Biochemist: The target is a winged helix-turn-helix domain-containing protein from Actinomycetes: MEPEELTGAALLAACSALANPHRLRILGALADGRQYVSLLARQLGMSRPLLHMHLQKLQAAGLVTGSLELSEDGKAVKYFDAVPFALEITPQIVKSALPTLPDTATTAADPEKEASLCPPPTPECCSSSVSSS

The starting binder is a nanobody, numbered sequentially along its chain: QVQLVESGGGLVQAGGSLRLSCAASGSIFGIINEGWYRQAPGKQRELVAAIDSSGGTLYADSVKGRFTISRDNAKNTVYLQMNSLKPGDTAVYYCNLEREVGGDYEDYWGQGTQVTVSS

Computed backbone of the complex, before any changes:
């Protein structure tokens, strides 16, 4: 009996979450330590609703964590922190991940069928720099 | 433009339980976190419990293990289940809702509900 595809699913989720310029900037801002939402939004010049949407996508992919903490003035505040992830993506690592891809994804790892929705000018469509919207 | 209405306070004997409710109405989107705070006479307001939009929680040390915060998203209502109440829990309890809409950070408070724990 085959185990569930936790490794392939995690790879796919991480690539999807990383494929957006806003989310890369958020991760860069968190590289120096955790930040609360209002400061992070001001630092990035991003509206808080847009930031919250991207943080939810990053959190769902396991790339950031959020926590409530008590602030100096006695109020609960939400902080976000980057998970200390490191991704190595090579064709051999992708091949090893194929058996663990989710049932609704292409298990044959033909992302070009789905990637036909990607603009053609992205040279590293499946790299950590691929944007998705 | 958000209104918060607390209910469920009252008089209870030590060791008893109460469940507070905080119903939110109006334009209720962009919620960052919600919580319960309390203020006893002559003391500063203090956090009791908070819950964020992902269900993560924070409790004051004095209530941890005795109180539970939860949210019913369908009813836009946050609850505080208070068990094993002590006279030191006597206070006015306020619910709080923090949200962000259109770049503005907004902070809403209820009117408060009295909880009195007799020995």
């Amino acid at each position: 009996m085959e185990p569930e595809e936790l490794t392939g699913a995690a790879l796919l989720a991480a690539c999807s979450a990383l494929a957006n310029p806003h989310r890369l900037r958020i991760l860069g801002a968190l590289a120096d330590g955790r930040q609360y939402v209002s400061l992070l939004a001001r630092q990035l010049g991003m509206s808080r609703p847009l930031l919250h949407m991207h943080l939810q996508k990053l959190q769902a992919a396991g790339l950031v964590t959020g926590s409530l903490e008590l602030s100096e003035d006695g109020k609960a505040v939400k902080y976000f922190d980057a998970v200390p992830f490191a991704l190595e993506i090579t064709p051999q690592i992708v091949k090893s991940a194929l058996p663990t891809l989710p049932d609704t994804a292409t298990t044959a790892a033909d992302p070009e069928k789905e990637a036909s929705l990607c603009p053609p000018p992205t040279p590293e469509c499946c790299s950590s720099s691929v944007s998705s919207s | 433009q958000v209104q918060l209405v607390e209910s469920g306070g009252g008089l209870v004997q030590a060791g008893g339980s109460l469940r507070l409710s905080c119903a939110a109405s109006g334009s209720i989107f962009g919620i960052i976190n919600e919580g319960w705070y309390r203020q006893a006479p002559g003391k500063q307001r203090e956090l009791v419990a908070a819950i964020d939009s992902s269900g993560g929680t924070l409790y004051a040390d004095s209530v941890k293990g005795r109180f539970t915060i939860s949210r019913d998203n369908a009813k836009n209502t946050v609850y505080l289940q208070m068990n094993s109440l002590k006279p030191g829990d006597t206070a006015v309890y306020y619910c709080n809702l923090e949200r962000e809409v259109g770049g503005d950070y907004e902070d809403y408070w209820g009117q408060g509900t009295q909880v009195t724990v007799s020995s």

Where is the site?

Structural biologist: It spans target helices, including Val37, Arg48, His52, Gln56 and Gln59, and strand residues Gly66 to Leu70 and Gly74 to Lys78. All structures and binding outcomes here are computed, not measured. The starting nanobody has no reliable pose.

Biochemist: Each step mutates the incumbent, the best design so far. What does p.Asp107Asn do in CDR3?

Structural biologist: Predicted affinity is essentially unchanged, so the incumbent stays. Removing the charge leaves the pose unresolved.

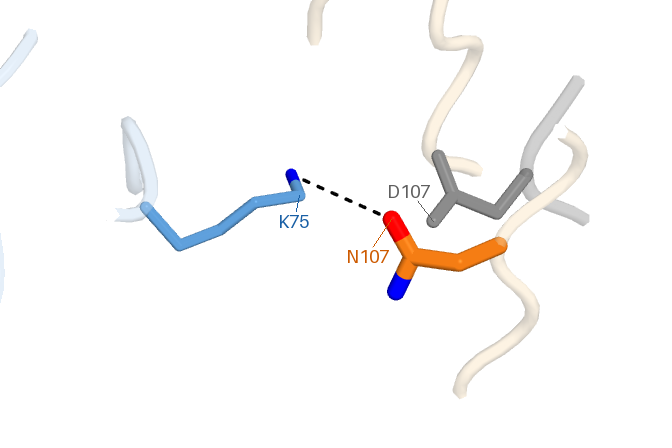
The p.Asp107Asn mutation near target Lys75, with the old side chain gray, the new one orange and target residues blue. Each close-up shows one of several predicted models, with close polar atoms joined by dashes; only those that persist from model to model count as bonds in the text.

Biochemist: And the longer amide, p.Asp107Gln?

Structural biologist: Predicted affinity is lower. Neither design docks convincingly, so contacts cannot explain why.

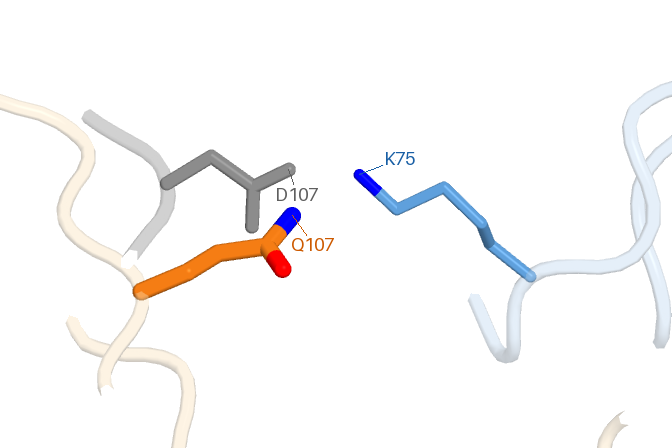
The p.Asp107Gln mutation near target Lys75.

Biochemist: What about p.Ala50Leu in CDR2?

Structural biologist: It is predicted to diminish binding. The added bulk brings no dependable pose, and alanine stays.

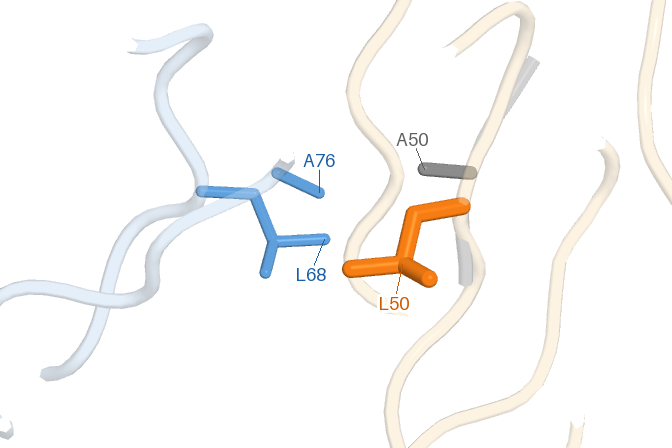
The p.Ala50Leu mutation near target Leu68 and Ala76.

Biochemist: And with two CDR3 mutations, p.Ala50Leu/p.Tyr105Gly/p.Asp107Phe?

Structural biologist: That is predicted to destabilize the complex. Moving an aromatic ring along the loop and removing an acid leaves the placement uncertain.

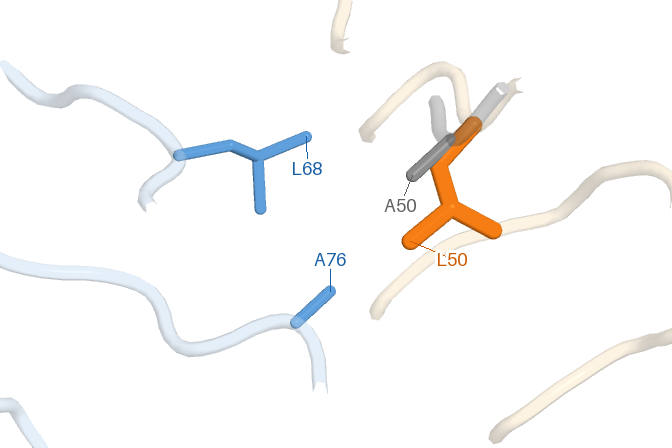
The p.Ala50Leu mutation near target Leu68 and Ala76.

Biochemist: How does p.Ile51Trp/p.Asp52Val/p.Gly102Val fare?

Structural biologist: Predicted affinity drops. CDR2 and CDR3 become more hydrophobic, with no trustworthy contacts to interpret. The starting sequence remains the incumbent.

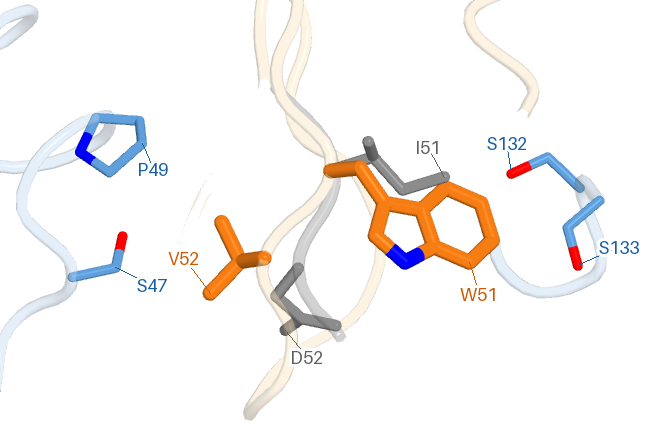
The p.Ile51Trp/p.Asp52Val mutations, with the old binder laid onto the new pose, near target Ser47, Pro49, Ser132 and Ser133.

Biochemist: What comes of p.Ser54Asp/p.Gly56Asn/p.Glu100Asp?

Structural biologist: It is predicted to stabilize the complex and becomes the incumbent. A defined pose emerges. In CDR2, Asp54 forms a salt bridge with target Lys78, and Asn56 hydrogen-bonds to the backbone of target Gly66. In CDR3, Asp100 grazes target Arg48. Charge pairing and a backbone bond plausibly fix the orientation, though no mutation can be credited alone.

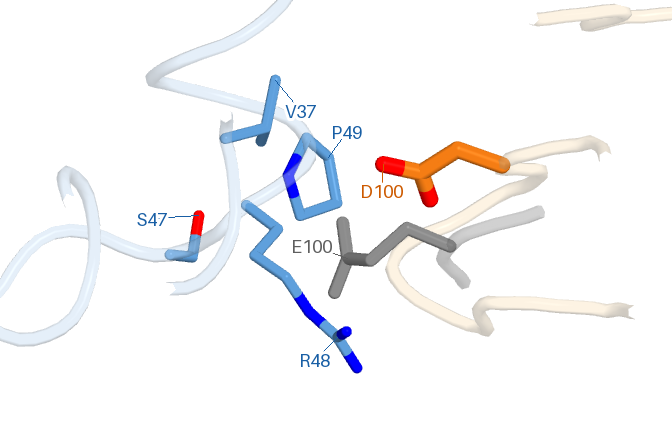
The p.Glu100Asp mutation near target Val37, Ser47, Arg48 and Pro49.

Biochemist: Next, p.Ile32Lys/p.Ala50Tyr/p.Ser53Thr?

Structural biologist: Predicted affinity is far lower, and the pose is lost. In the incumbent, CDR1's Ile32 rests against target Lys78, Ser53 brushes that lysine, and Ala50 lightly meets target Leu68 and Ala76. A new lysine may repel Lys78, while tyrosine may crowd the strands.

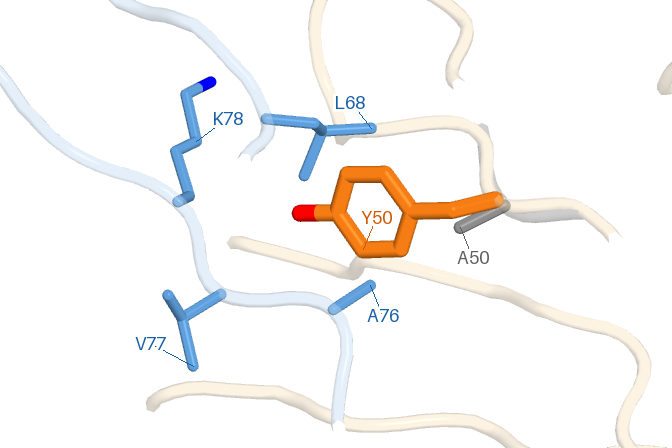
The p.Ala50Tyr mutation, laid onto the earlier pose, near target Leu68, Ala76, Val77 and Lys78.

Biochemist: What about p.Asp52Ile/p.Asn56Ile/p.Tyr105Val?

Structural biologist: This is predicted to destabilize the complex severely. No reliable pose survives. The incumbent's Asp52 lies against target Leu68 and pairs with Lys78, its Asn56 bonds to target Gly66, and its Tyr105 skims target Arg48. Isoleucine side chains can supply neither polar interaction, a likely cost.

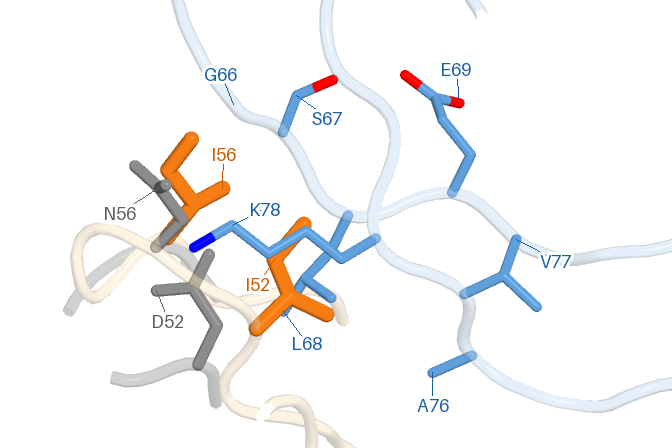
The p.Asp52Ile/p.Asn56Ile mutations, laid onto the earlier pose, near target Gly66 to Glu69 and Ala76 to Lys78.

Biochemist: And p.Asn56Asp/p.Asp100Glu/p.Asp104Asn?

Structural biologist: The set is predicted to diminish binding, again leaving the pose uncertain. Binder Asp100 and Asp104 make only glancing contact with target Arg48 beforehand. Aspartate at binder position 56 lacks asparagine's hydrogen-bond donor, which may matter at the target backbone.

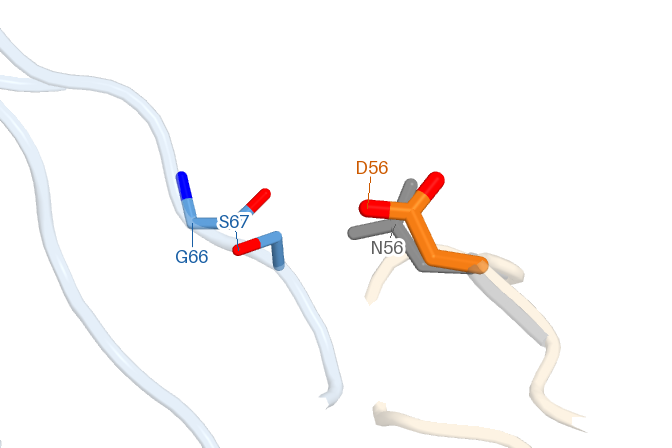
The p.Asn56Asp mutation, laid onto the earlier pose, near target Gly66 and Ser67.

Biochemist: What happens with p.Ile31Leu/p.Asn33Ile/p.Val101Ala?

Structural biologist: Predicted affinity is higher, and all three carry forward. In CDR1, Asn33 contacts only target Leu68, whereas Ile33 also reaches Ala76 and Val77. A branched hydrocarbon suits that nonpolar patch. Binder positions 31 and 101 make no consistent contact before or after, so Ile33 is the likeliest contributor, though it is not isolated.

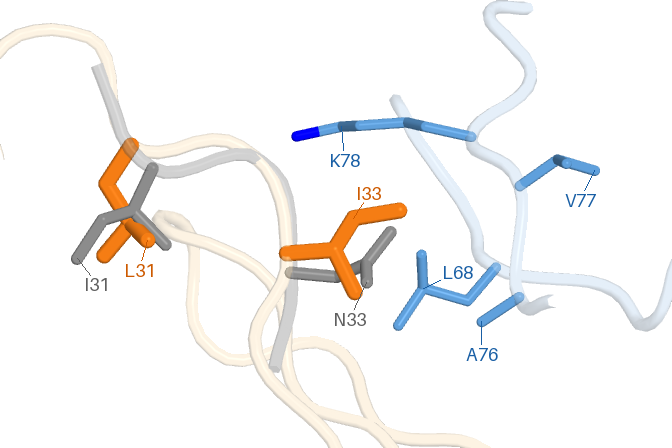
The p.Ile31Leu/p.Asn33Ile mutations near target Leu68, Ala76, Val77 and Lys78.

Biochemist: How about p.Asp54Tyr/p.Gly102Met/p.Tyr105Trp?

Structural biologist: These are predicted to destabilize the complex, so the incumbent holds. Tyr54 hydrogen-bonds to target His52 and spreads over Gln56, Gln59, Lys78 and Phe80, but Asp54's salt bridge to Lys78 and hydrogen bond to Gln59 are gone. Trp105 gives up tyrosine's packing on target Arg48 and only grazes Ser38, while Met102 brushes Arg48. Binder Leu31 and Glu98 gain packing on target Val37 and Lys75, respectively, yet the extra surface apparently cannot repay the losses.

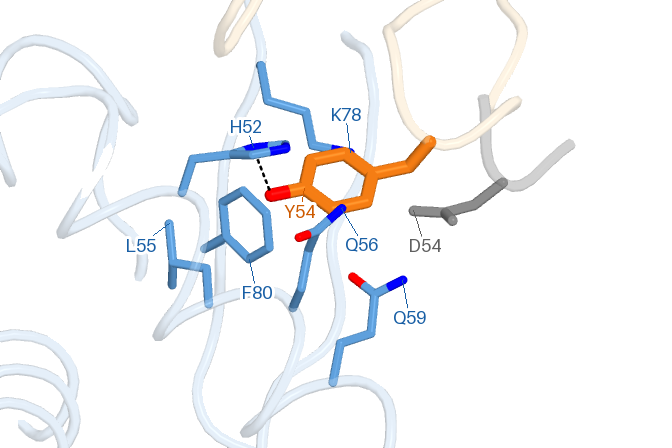
The p.Asp54Tyr mutation near target His52, Leu55, Gln56, Gln59, Lys78 and Phe80.

Biochemist: And p.Glu98Phe alone, in CDR3?

Structural biologist: It is predicted to boost binding and is kept. Glu98's salt bridge to target Lys75 disappears, as does binder Trp109's packing there, and Phe98 has no persistent target contact. Meanwhile, the backbone of binder Gly103 gains a hydrogen bond to target Arg48. The loop may settle differently, but the contacts do not fully explain the gain.

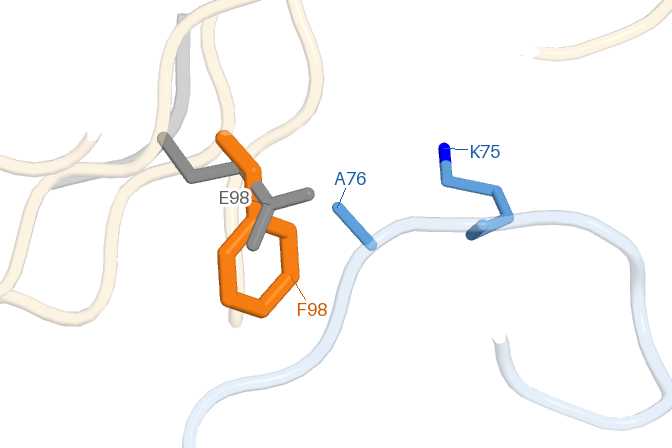
The p.Glu98Phe mutation near target Lys75 and Ala76.

Biochemist: What does p.Ser53Glu do in CDR2?

Structural biologist: Predicted affinity rises, giving a new incumbent. Ser53 has no lasting target contact at this stage, while the longer, charged Glu53 hydrogen-bonds to target His52 and forms a salt bridge with Lys78. That seems to outweigh a lost hydrogen bond between the binder's framework Tyr37 and the backbone of target Ala76.

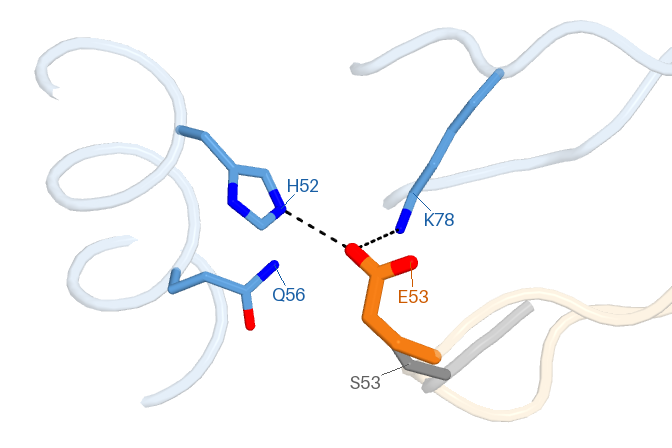
The p.Ser53Glu mutation near target His52, Gln56 and Lys78.

Biochemist: And p.Asn56Arg/p.Leu58Tyr/p.Gly102Gln?

Structural biologist: Predicted affinity falls sharply. Arg56 keeps the bond to target Gly66 and adds one to Gln59, but brings positive charge close to Lys78. Tyr58 retains leucine's packing on target Leu68 and Leu70 while losing Glu69 and Ala76. Gln102 only skims the target. Binder Gly103 and Tyr105 let go of target Arg48, although Asp100's backbone bonds to it and binder Leu47 reaches target Ala76. Repulsion and poorer fit could both contribute.

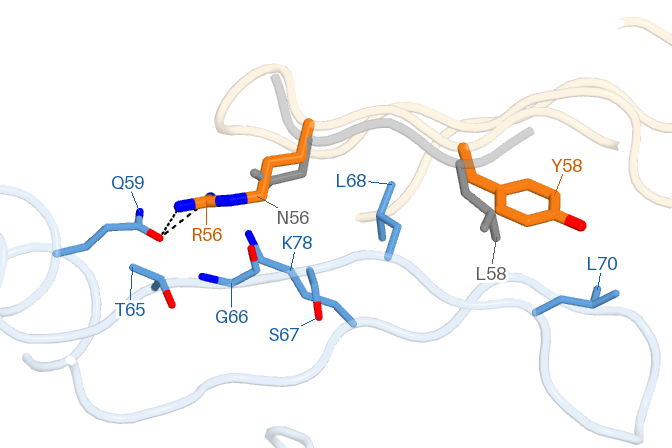
The p.Asn56Arg/p.Leu58Tyr mutations near target Gln59, Thr65 to Leu68, Leu70 and Lys78.

Biochemist: What about p.Leu31Ile/p.Asp52Ile/p.Tyr105Ser?

Structural biologist: It is predicted to diminish binding greatly, with no credible pose left. In the incumbent, Leu31 sits against target Val37 and His52, Asp52 pairs with target Lys78, and Tyr105 lies on target Arg48. Losing the acid and the ring probably hurts, but their effects cannot be separated.

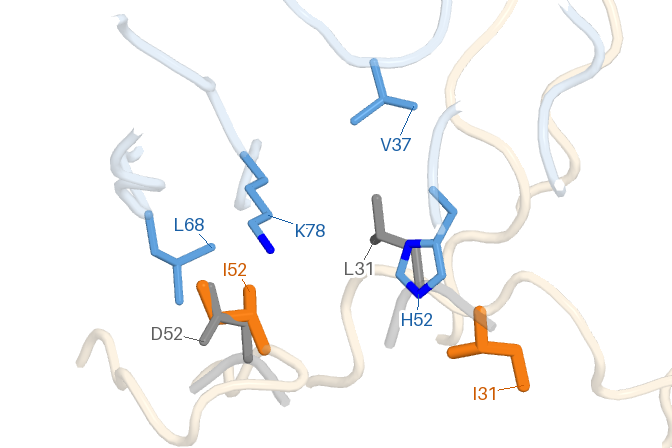
The p.Leu31Ile/p.Asp52Ile mutations near target Val37, His52, Leu68 and Lys78.

Biochemist: Which design is best overall?

Structural biologist: The incumbent that gained p.Ser53Glu. Its predicted affinity is far higher than the start's, with moderate confidence in the interface. It carries p.Ile31Leu/p.Asn33Ile/p.Ser53Glu/p.Ser54Asp/p.Gly56Asn/p.Glu98Phe/p.Glu100Asp/p.Val101Ala.

Its sequence is: QVQLVESGGGLVQAGGSLRLSCAASGSIFGLIIEGWYRQAPGKQRELVAAIDEDGNTLYADSVKGRFTISRDNAKNTVYLQMNSLKPGDTAVYYCNLFRDAGGDYEDYWGQGTQVTVSS

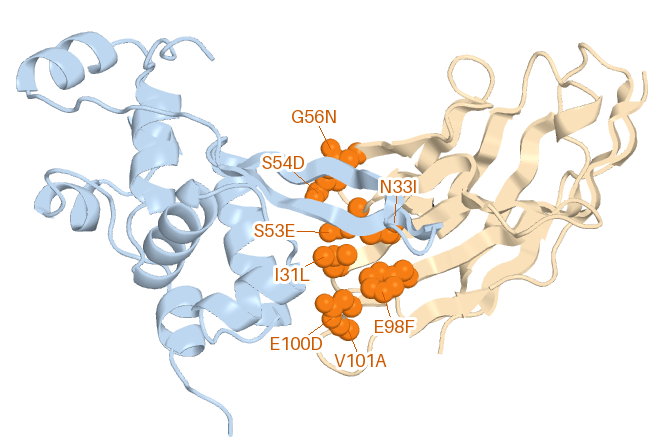
The final complex, with the target pale blue, the binder pale orange and side chains that differ from the start as orange spheres.

Biochemist: So what does this target want from a binder?

Structural biologist: The predictions favor acids at binder positions 52, 53 and 54 around target Lys78, with a neutral amide at 56 for the target's Gly66 backbone. They favor aliphatic side chains at binder positions 33, 47 and 58 against the target strands, and at 31 against the helices. In CDR3, Asp100, Gly103's backbone and Tyr105 hold target Arg48, Asp107 pairs with target Lys75, and phenylalanine is preferred to glutamate at 98.

They disfavor positive charge near target Lys78, bulk at binder position 50, hydrophobic replacements for the CDR2 acids, and replacing binder Tyr105. Most of those cautions come from combined mutations, so each remains an inference.